The target was a DUF1330 domain-containing protein from Alteromonadales.

Target sequence: MKCYVITNYSVDQNKLDEYLEYTKKATEITTKFGGRLLVASQENQVVEGHPENIIAVIEFDSKEQAQMWYTSEEYTAIKDLRTKVTIAGWLIFSDEFKL

Starting minibinder sequence: SLMSKEEVEEFLEIIKKKAKKSKSALSLIVLIMILEVLAVNYKDEEGLAKAIDELIEKAAKKRKKVAKKEKEEEEEEEEQ

The two are predicted to dock like this:
Amino acid sequence: MKCYVITNYSVDQNKLDEYLEYTKKATEITTKFGGRLLVASQENQVVEGHPENIIAVIEFDSKEQAQMWYTSEEYTAIKDLRTKVTIAGWLIFSDEFKL
Amino acid sequence: SLMSKEEVEEFLEIIKKKAKKSKSALSLIVLIMILEVLAVNYKDEEGLAKAIDELIEKAAKKRKKVAKKEKEEEEEEEEQ
Repeated sequence: MKCYVITNYSVDQNKLDEYLEYTKKATEITTKFGGRLLVASQENQVVEGHPENIIAVIEFDSKEQAQMWYTSEEYTAIKDLRTKVTIAGWLIFSDEFKL
Repeated sequence: SLMSKEEVEEFLEIIKKKAKKSKSALSLIVLIMILEVLAVNYKDEEGLAKAIDELIEKAAKKRKKVAKKEKEEEEEEEEQ
């Protein structure tokens, strides 16, 4: 049963160099752990509510694989870089509903 | 399923077109992220690596232009 990492966040416009460094490292680590980036957009149509402007969705083959990625030494080493460059947001794991 | 070479090239052209219309460094960085994912999955596509380097340079130029403008505004405010 697949697991989706869903995140919505905004980035400090004064720290875009650091954000680029994070995205390069995060892409390599995510791919190593079998994550597949399905959505990455800063240009979203807001129908309701007040989300942050960036949406990303990463698919993993299981919740366990997503947890291994999130708690890995590699990703843990760059979590502070992500936190440093983001103003607001959240990250959740959501399991696939499949009949 | 895996994209064909033609599909990857077509998608790359779409990304290049979006990059030309991009008005911010952040929008370019998001496009770079997408190209980085493609590059990991389609390692033999020379055009992907070149496109990533070009967009990184373009994003850097936009960041420098914004930073210069902000410094000029701060200096003007301090002079008052």

All structures and binding outcomes here were predicted from modeled complexes, and none was measured.

We began with S27K+I29L+I32M, after which the predicted affinity was far lower. All three changes lay in the binder's second helix, where S27 had rested against target Q42, I29 against target L16, Y19 and L20, and I32 against L20. The variant had no reliable pose, so no single change could be blamed. The starting design remained our template, the best so far.

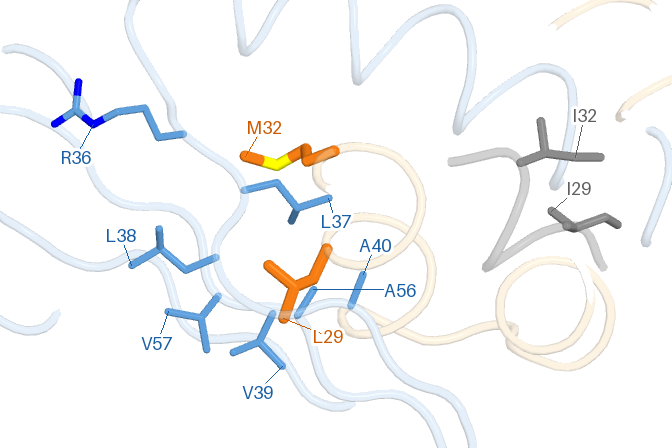
I29L and I32M laid onto the earlier pose near target L37, V39 and A40, with old side chains gray, new ones orange and target residues blue. Dashes in these pictures mark polar contacts in a single prediction; the discussion ignores those that don't recur across predictions.

When we introduced I29M+V30T+V37S, we saw far looser predicted binding. Binder V30 had lain against target A40 and Q42, and binder V37 against target T27 and L37. Replacing both valines with hydroxyl-bearing residues may have cost nonpolar packing, though the model could not place the binder with confidence.

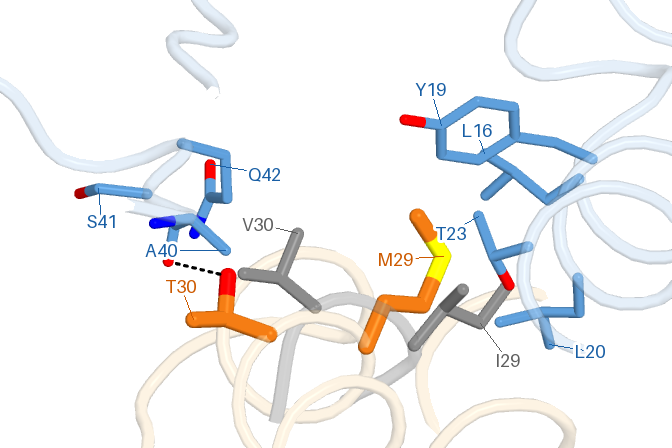
I29M and V30T with target L16, Y19, L20, A40 and Q42.

Following I32L+I34V+I56Q, the complex showed impaired predicted binding. Binder I32 and, from the third helix, I56 had both packed against target L20. Now L32 only grazed it, and Q56 just brushed target K24. Position 34 stayed marginal beside target A40. Poorer coverage of L20 was a plausible cause.

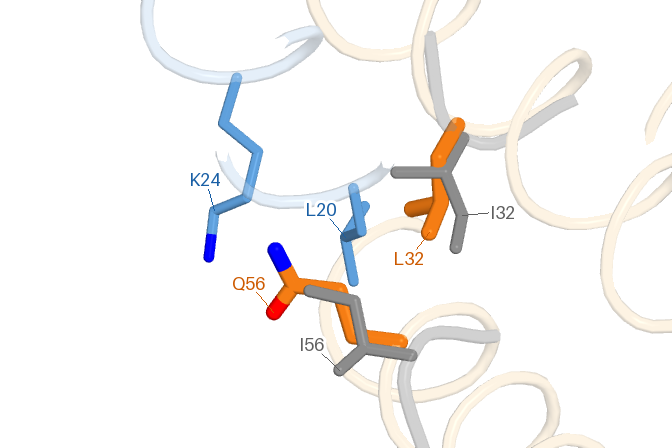
I56Q and I32L with target L20 and K24.

I29M+V30E+E36K likely made the binder far looser than the template. It put a charge where binder V30 had met target A40 and Q42, and reversed the charge of binder E36, which had lain along target K24 and T27. Lysine beside lysine could be repulsive, but there was no trustworthy pose to check.

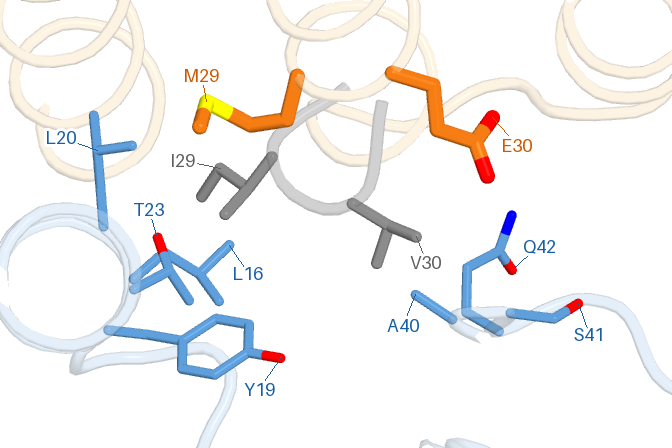
I29M and V30E laid onto the earlier pose, with target L16, Y19, L20, A40 and Q42.

Introduced into the binder, L26M+I32A+E36D gave a severely compromised predicted affinity. L26, in the second helix, had nestled among target L16, Y19 and I54. The other two changes shortened side chains facing target L20, K24 and T27, perhaps leaving gaps, though the binder's placement was uncertain.

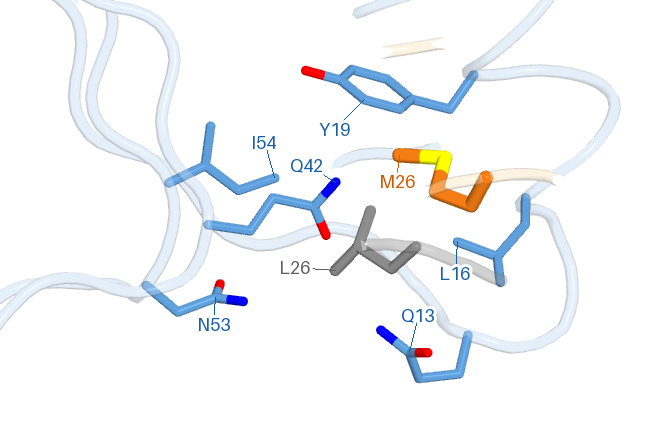
L26M with target L16, Y19, Q42 and I54.

What L26F did to predicted binding was weaken it greatly. No convincing pose emerged, and this time a single change was responsible. A rigid aromatic ring may have been too bulky for the space that leucine filled between target L16, Y19 and I54.

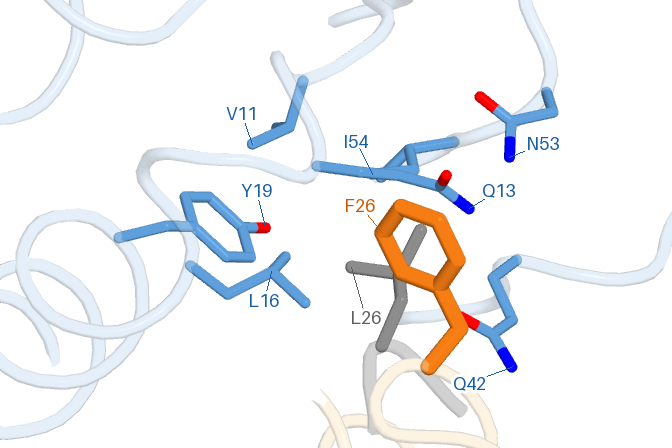
L26F with target V11, L16, Y19 and I54.

After I29L alone, the predicted affinity was lower, and the pose was again unresolved. Leucine and isoleucine are equal in size but branch at different carbons, so the patch formed by target L16, Y19 and L20 seemed sensitive to shape as well as hydrophobicity.

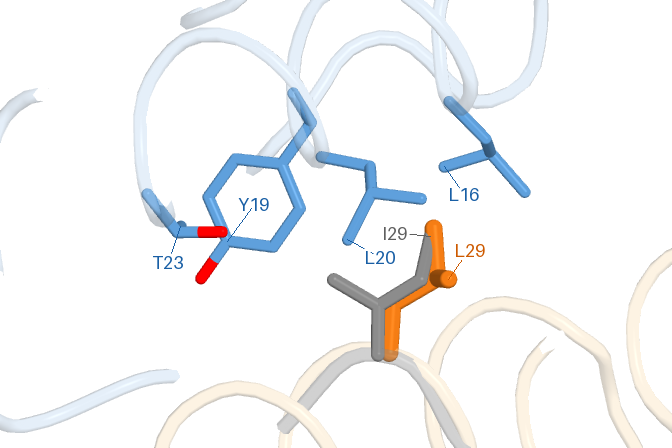
I29L with target L16, Y19, L20 and T23.

With E36F+R63K, we saw much looser predicted binding. Binder E36 had faced target K24 and T27, while R63, in the third helix, had packed against target L16 and D17 and formed a salt bridge with D17. Lysine kept the charge but had less reach. Without a dependable pose, the two changes could not be separated.

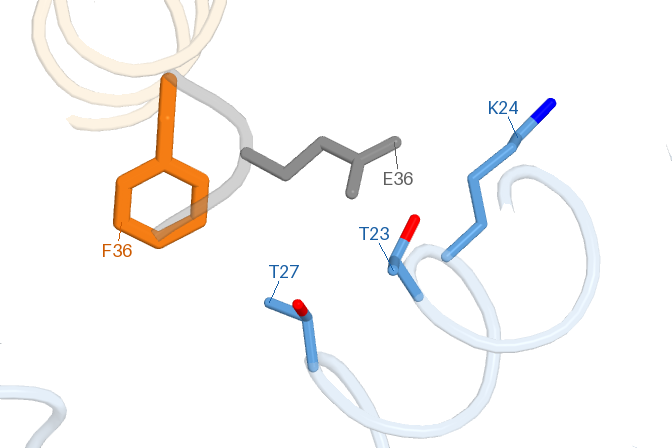
E36F laid onto the earlier pose, with target T23, K24 and T27.

Following I29L+I34M+E36L, predicted binding was badly impaired, with no settled pose. I29L had already hurt alone. The larger drop suggested an added cost from methionine near target A40, leucine near target K24 and T27, or both. The starting design was still the template.

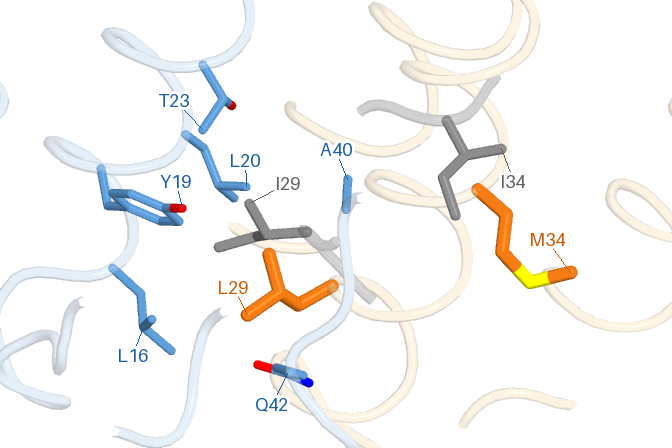
I29L and I34M with target L16, Y19, L20 and A40.

S4T+V30I likely made the binder tighter than the template. Position 4, in a binder loop, had no lasting target contact before or after. I30 kept valine's partners, target A40 and Q42, with one more carbon to fill the space. Nearby, binder L26 reached target V11, and binder S27 traded packing on Q42 for a hydrogen bond to it. V30I was the more plausible cause, though it was never tested alone. We carried both forward.

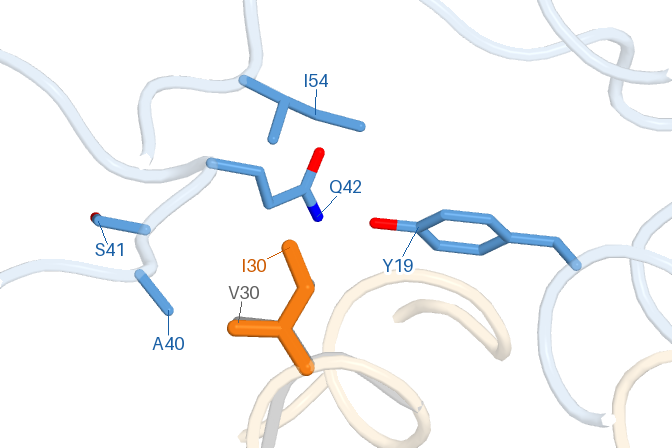
V30I with target A40, S41 and Q42.

Introduced into this new template, I32L compromised the predicted affinity. Leucine again only skimmed target L20, and binder I56 lost its contact there, although binder L26 gained one with target L16. Isoleucine's branching apparently suited L20 better, so I32 stayed.

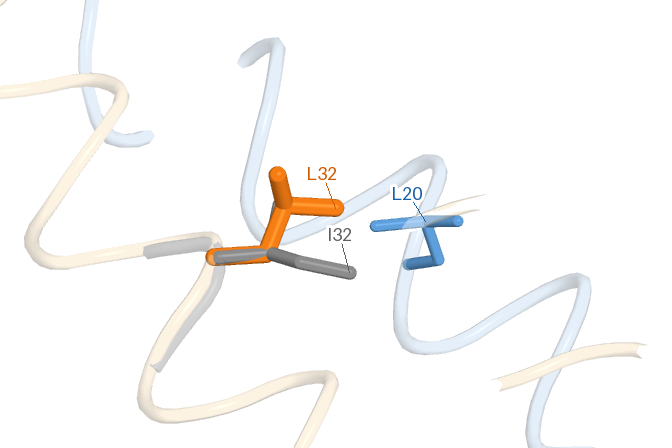
I32L with target L20.

What I34Q+R63Y+E74K did to predicted binding was strengthen it greatly. Y63 gave up arginine's salt bridge, but hydrogen-bonded to target D17 and to the backbone of L16 and D17. Its ring packed on target L16 and L20, while binder I56 let go of L20. Where binder I34 had hardly reached target A40, Q34 hydrogen-bonded to its backbone. Binder position 74, previously out of contact, now brushed target N14. Tyrosine's mix of ring and hydroxyl seemed well suited to its site, but the credit belonged to the set, which became the template.

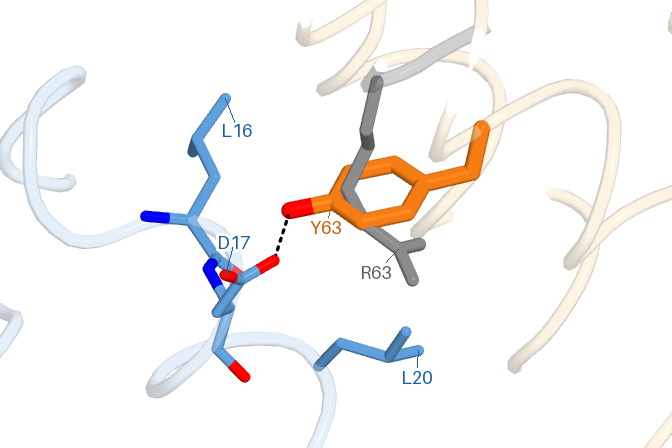
R63Y with target L16, D17 and L20, the old binder laid onto the new pose.

After E36R+V37M, the predicted affinity was about the same. Binder R36 kept contact with target K24 but lost T27, binder M37 retained valine's partners, target T27 and L37, and binder S24 gained a hydrogen bond to target Q42. A positive charge beside K24 was evidently tolerable here, cautioning against blaming repulsion for the earlier E36K variant. Neither change was kept.

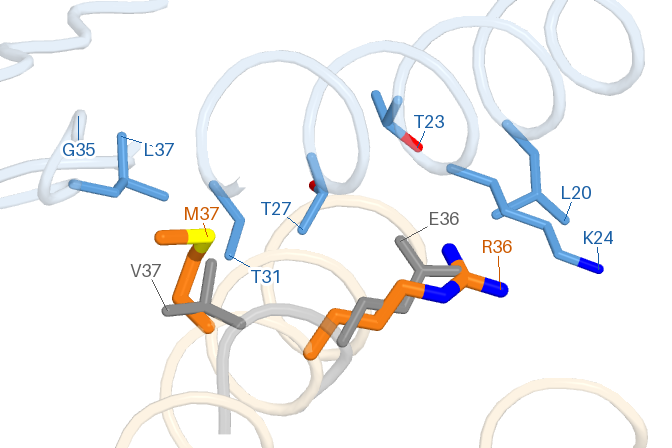
V37M and E36R with target K24, T27 and L37.

When we introduced E36F by itself, we saw tighter predicted binding. Glutamate had touched target K24 and T27, whereas the ring spread across L20, T23, K24 and T27, probably covering more of that helix's nonpolar surface. Binder Q34 lost its hydrogen bond to target A40, yet the design improved and became the template. The earlier loss with E36F might therefore have reflected R63K or the different template.

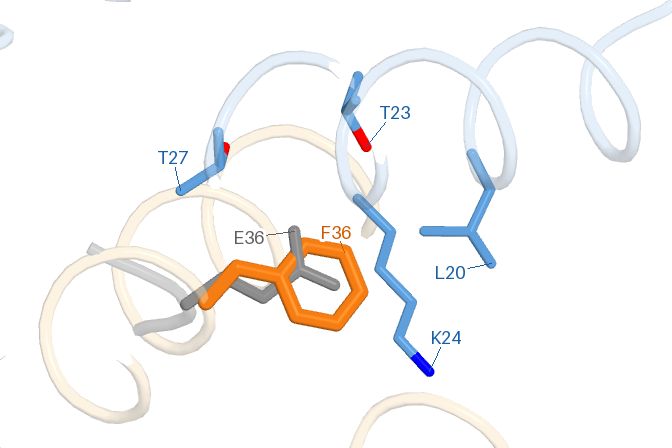
E36F with target L20, T23, K24 and T27.

Following L26N+I32V+V40F, predicted binding was severely impaired. Binder position 26 left target Y19 and I54, its asparagine lying against S41, Q42 and E43 and hydrogen-bonding to S41 and the Q42 backbone. Binder V32 scarcely reached target L20. Binder F40 added target K32 to valine's partners, E28 and T31, and binder K64 met L20. Meanwhile, binder I29 lost target L16, and binder S27 and Y63 lost hydrogen bonds to Q42 and the D17 backbone, respectively. The new contacts apparently could not repay these losses.

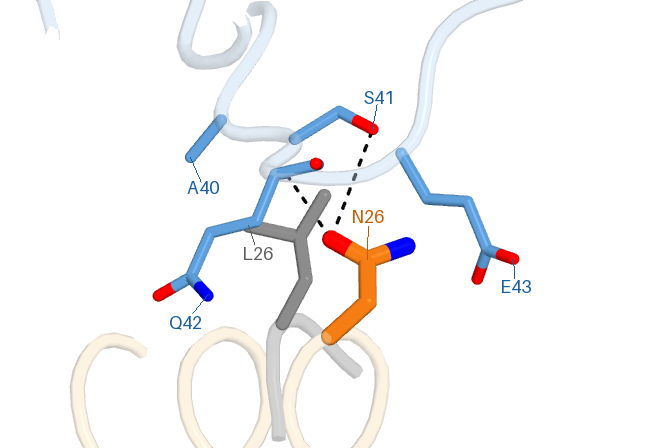
L26N with target A40, S41, Q42 and E43, the old binder laid onto the new pose.

L26M likely left the binder neither tighter nor looser than the template. Methionine kept target Y19, Q42 and I54 and added V11, but binder I30 lost Q42 and binder M33 lost target L37. A flexible nonpolar chain seemed to fit here without net gain, so L26 stayed.

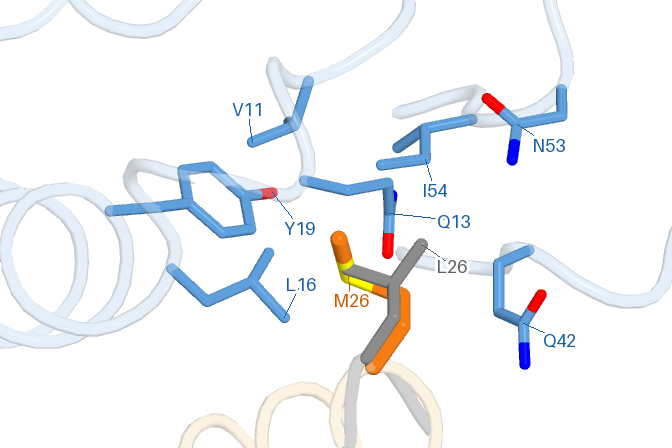
L26M with target V11, Y19, Q42 and I54.

The best design overall thus carried S4T+V30I+I34Q+E36F+R63Y+E74K. It had a confidently modeled interface and was predicted to bind far better than the start.

Final sequence: SLMTKEEVEEFLEIIKKKAKKSKSALSLIILIMQLFVLAVNYKDEEGLAKAIDELIEKAAKKYKKVAKKEKEEKEEEEEQ

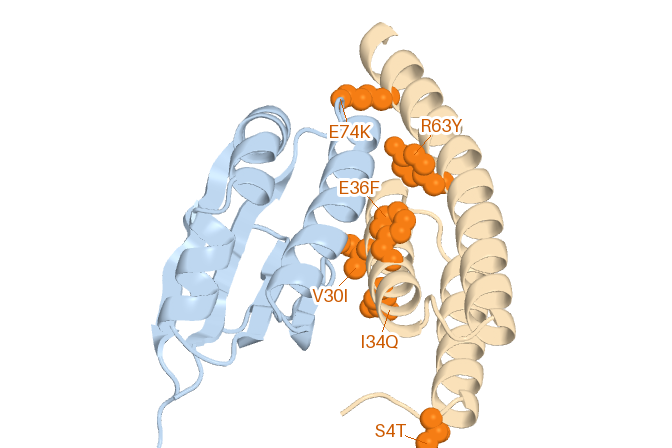
The whole final complex, with the target pale blue, the binder pale orange and side chains that differ from the start as orange spheres.

So what did this target want? The predictions favored a closely fitted nonpolar face on the binder's second helix. Position 26 suited leucine or methionine against target Y19 and I54. Positions 29 and 32 preferred isoleucine, the first against target L16, Y19 and L20 and the second against L20. Beside target Q42, the favored designs had isoleucine at 30 and a hydrogen-bonding serine at 27. Binder M33, never varied, covered target T23 and L37, while binder V37 and V40 continued the face along target T27, E28 and T31.

The predictions also favored aromatic residues at two sites: phenylalanine at 36, lying along the target helix from L20 to T27, and, as part of a combined change, tyrosine at 63, packing and hydrogen-bonding around target L16 and D17. They argued against phenylalanine at 26 and leucine at 29 or 32. Less directly, since these came only in combinations, they discouraged polar residues at 26 or 30 and smaller side chains at 32.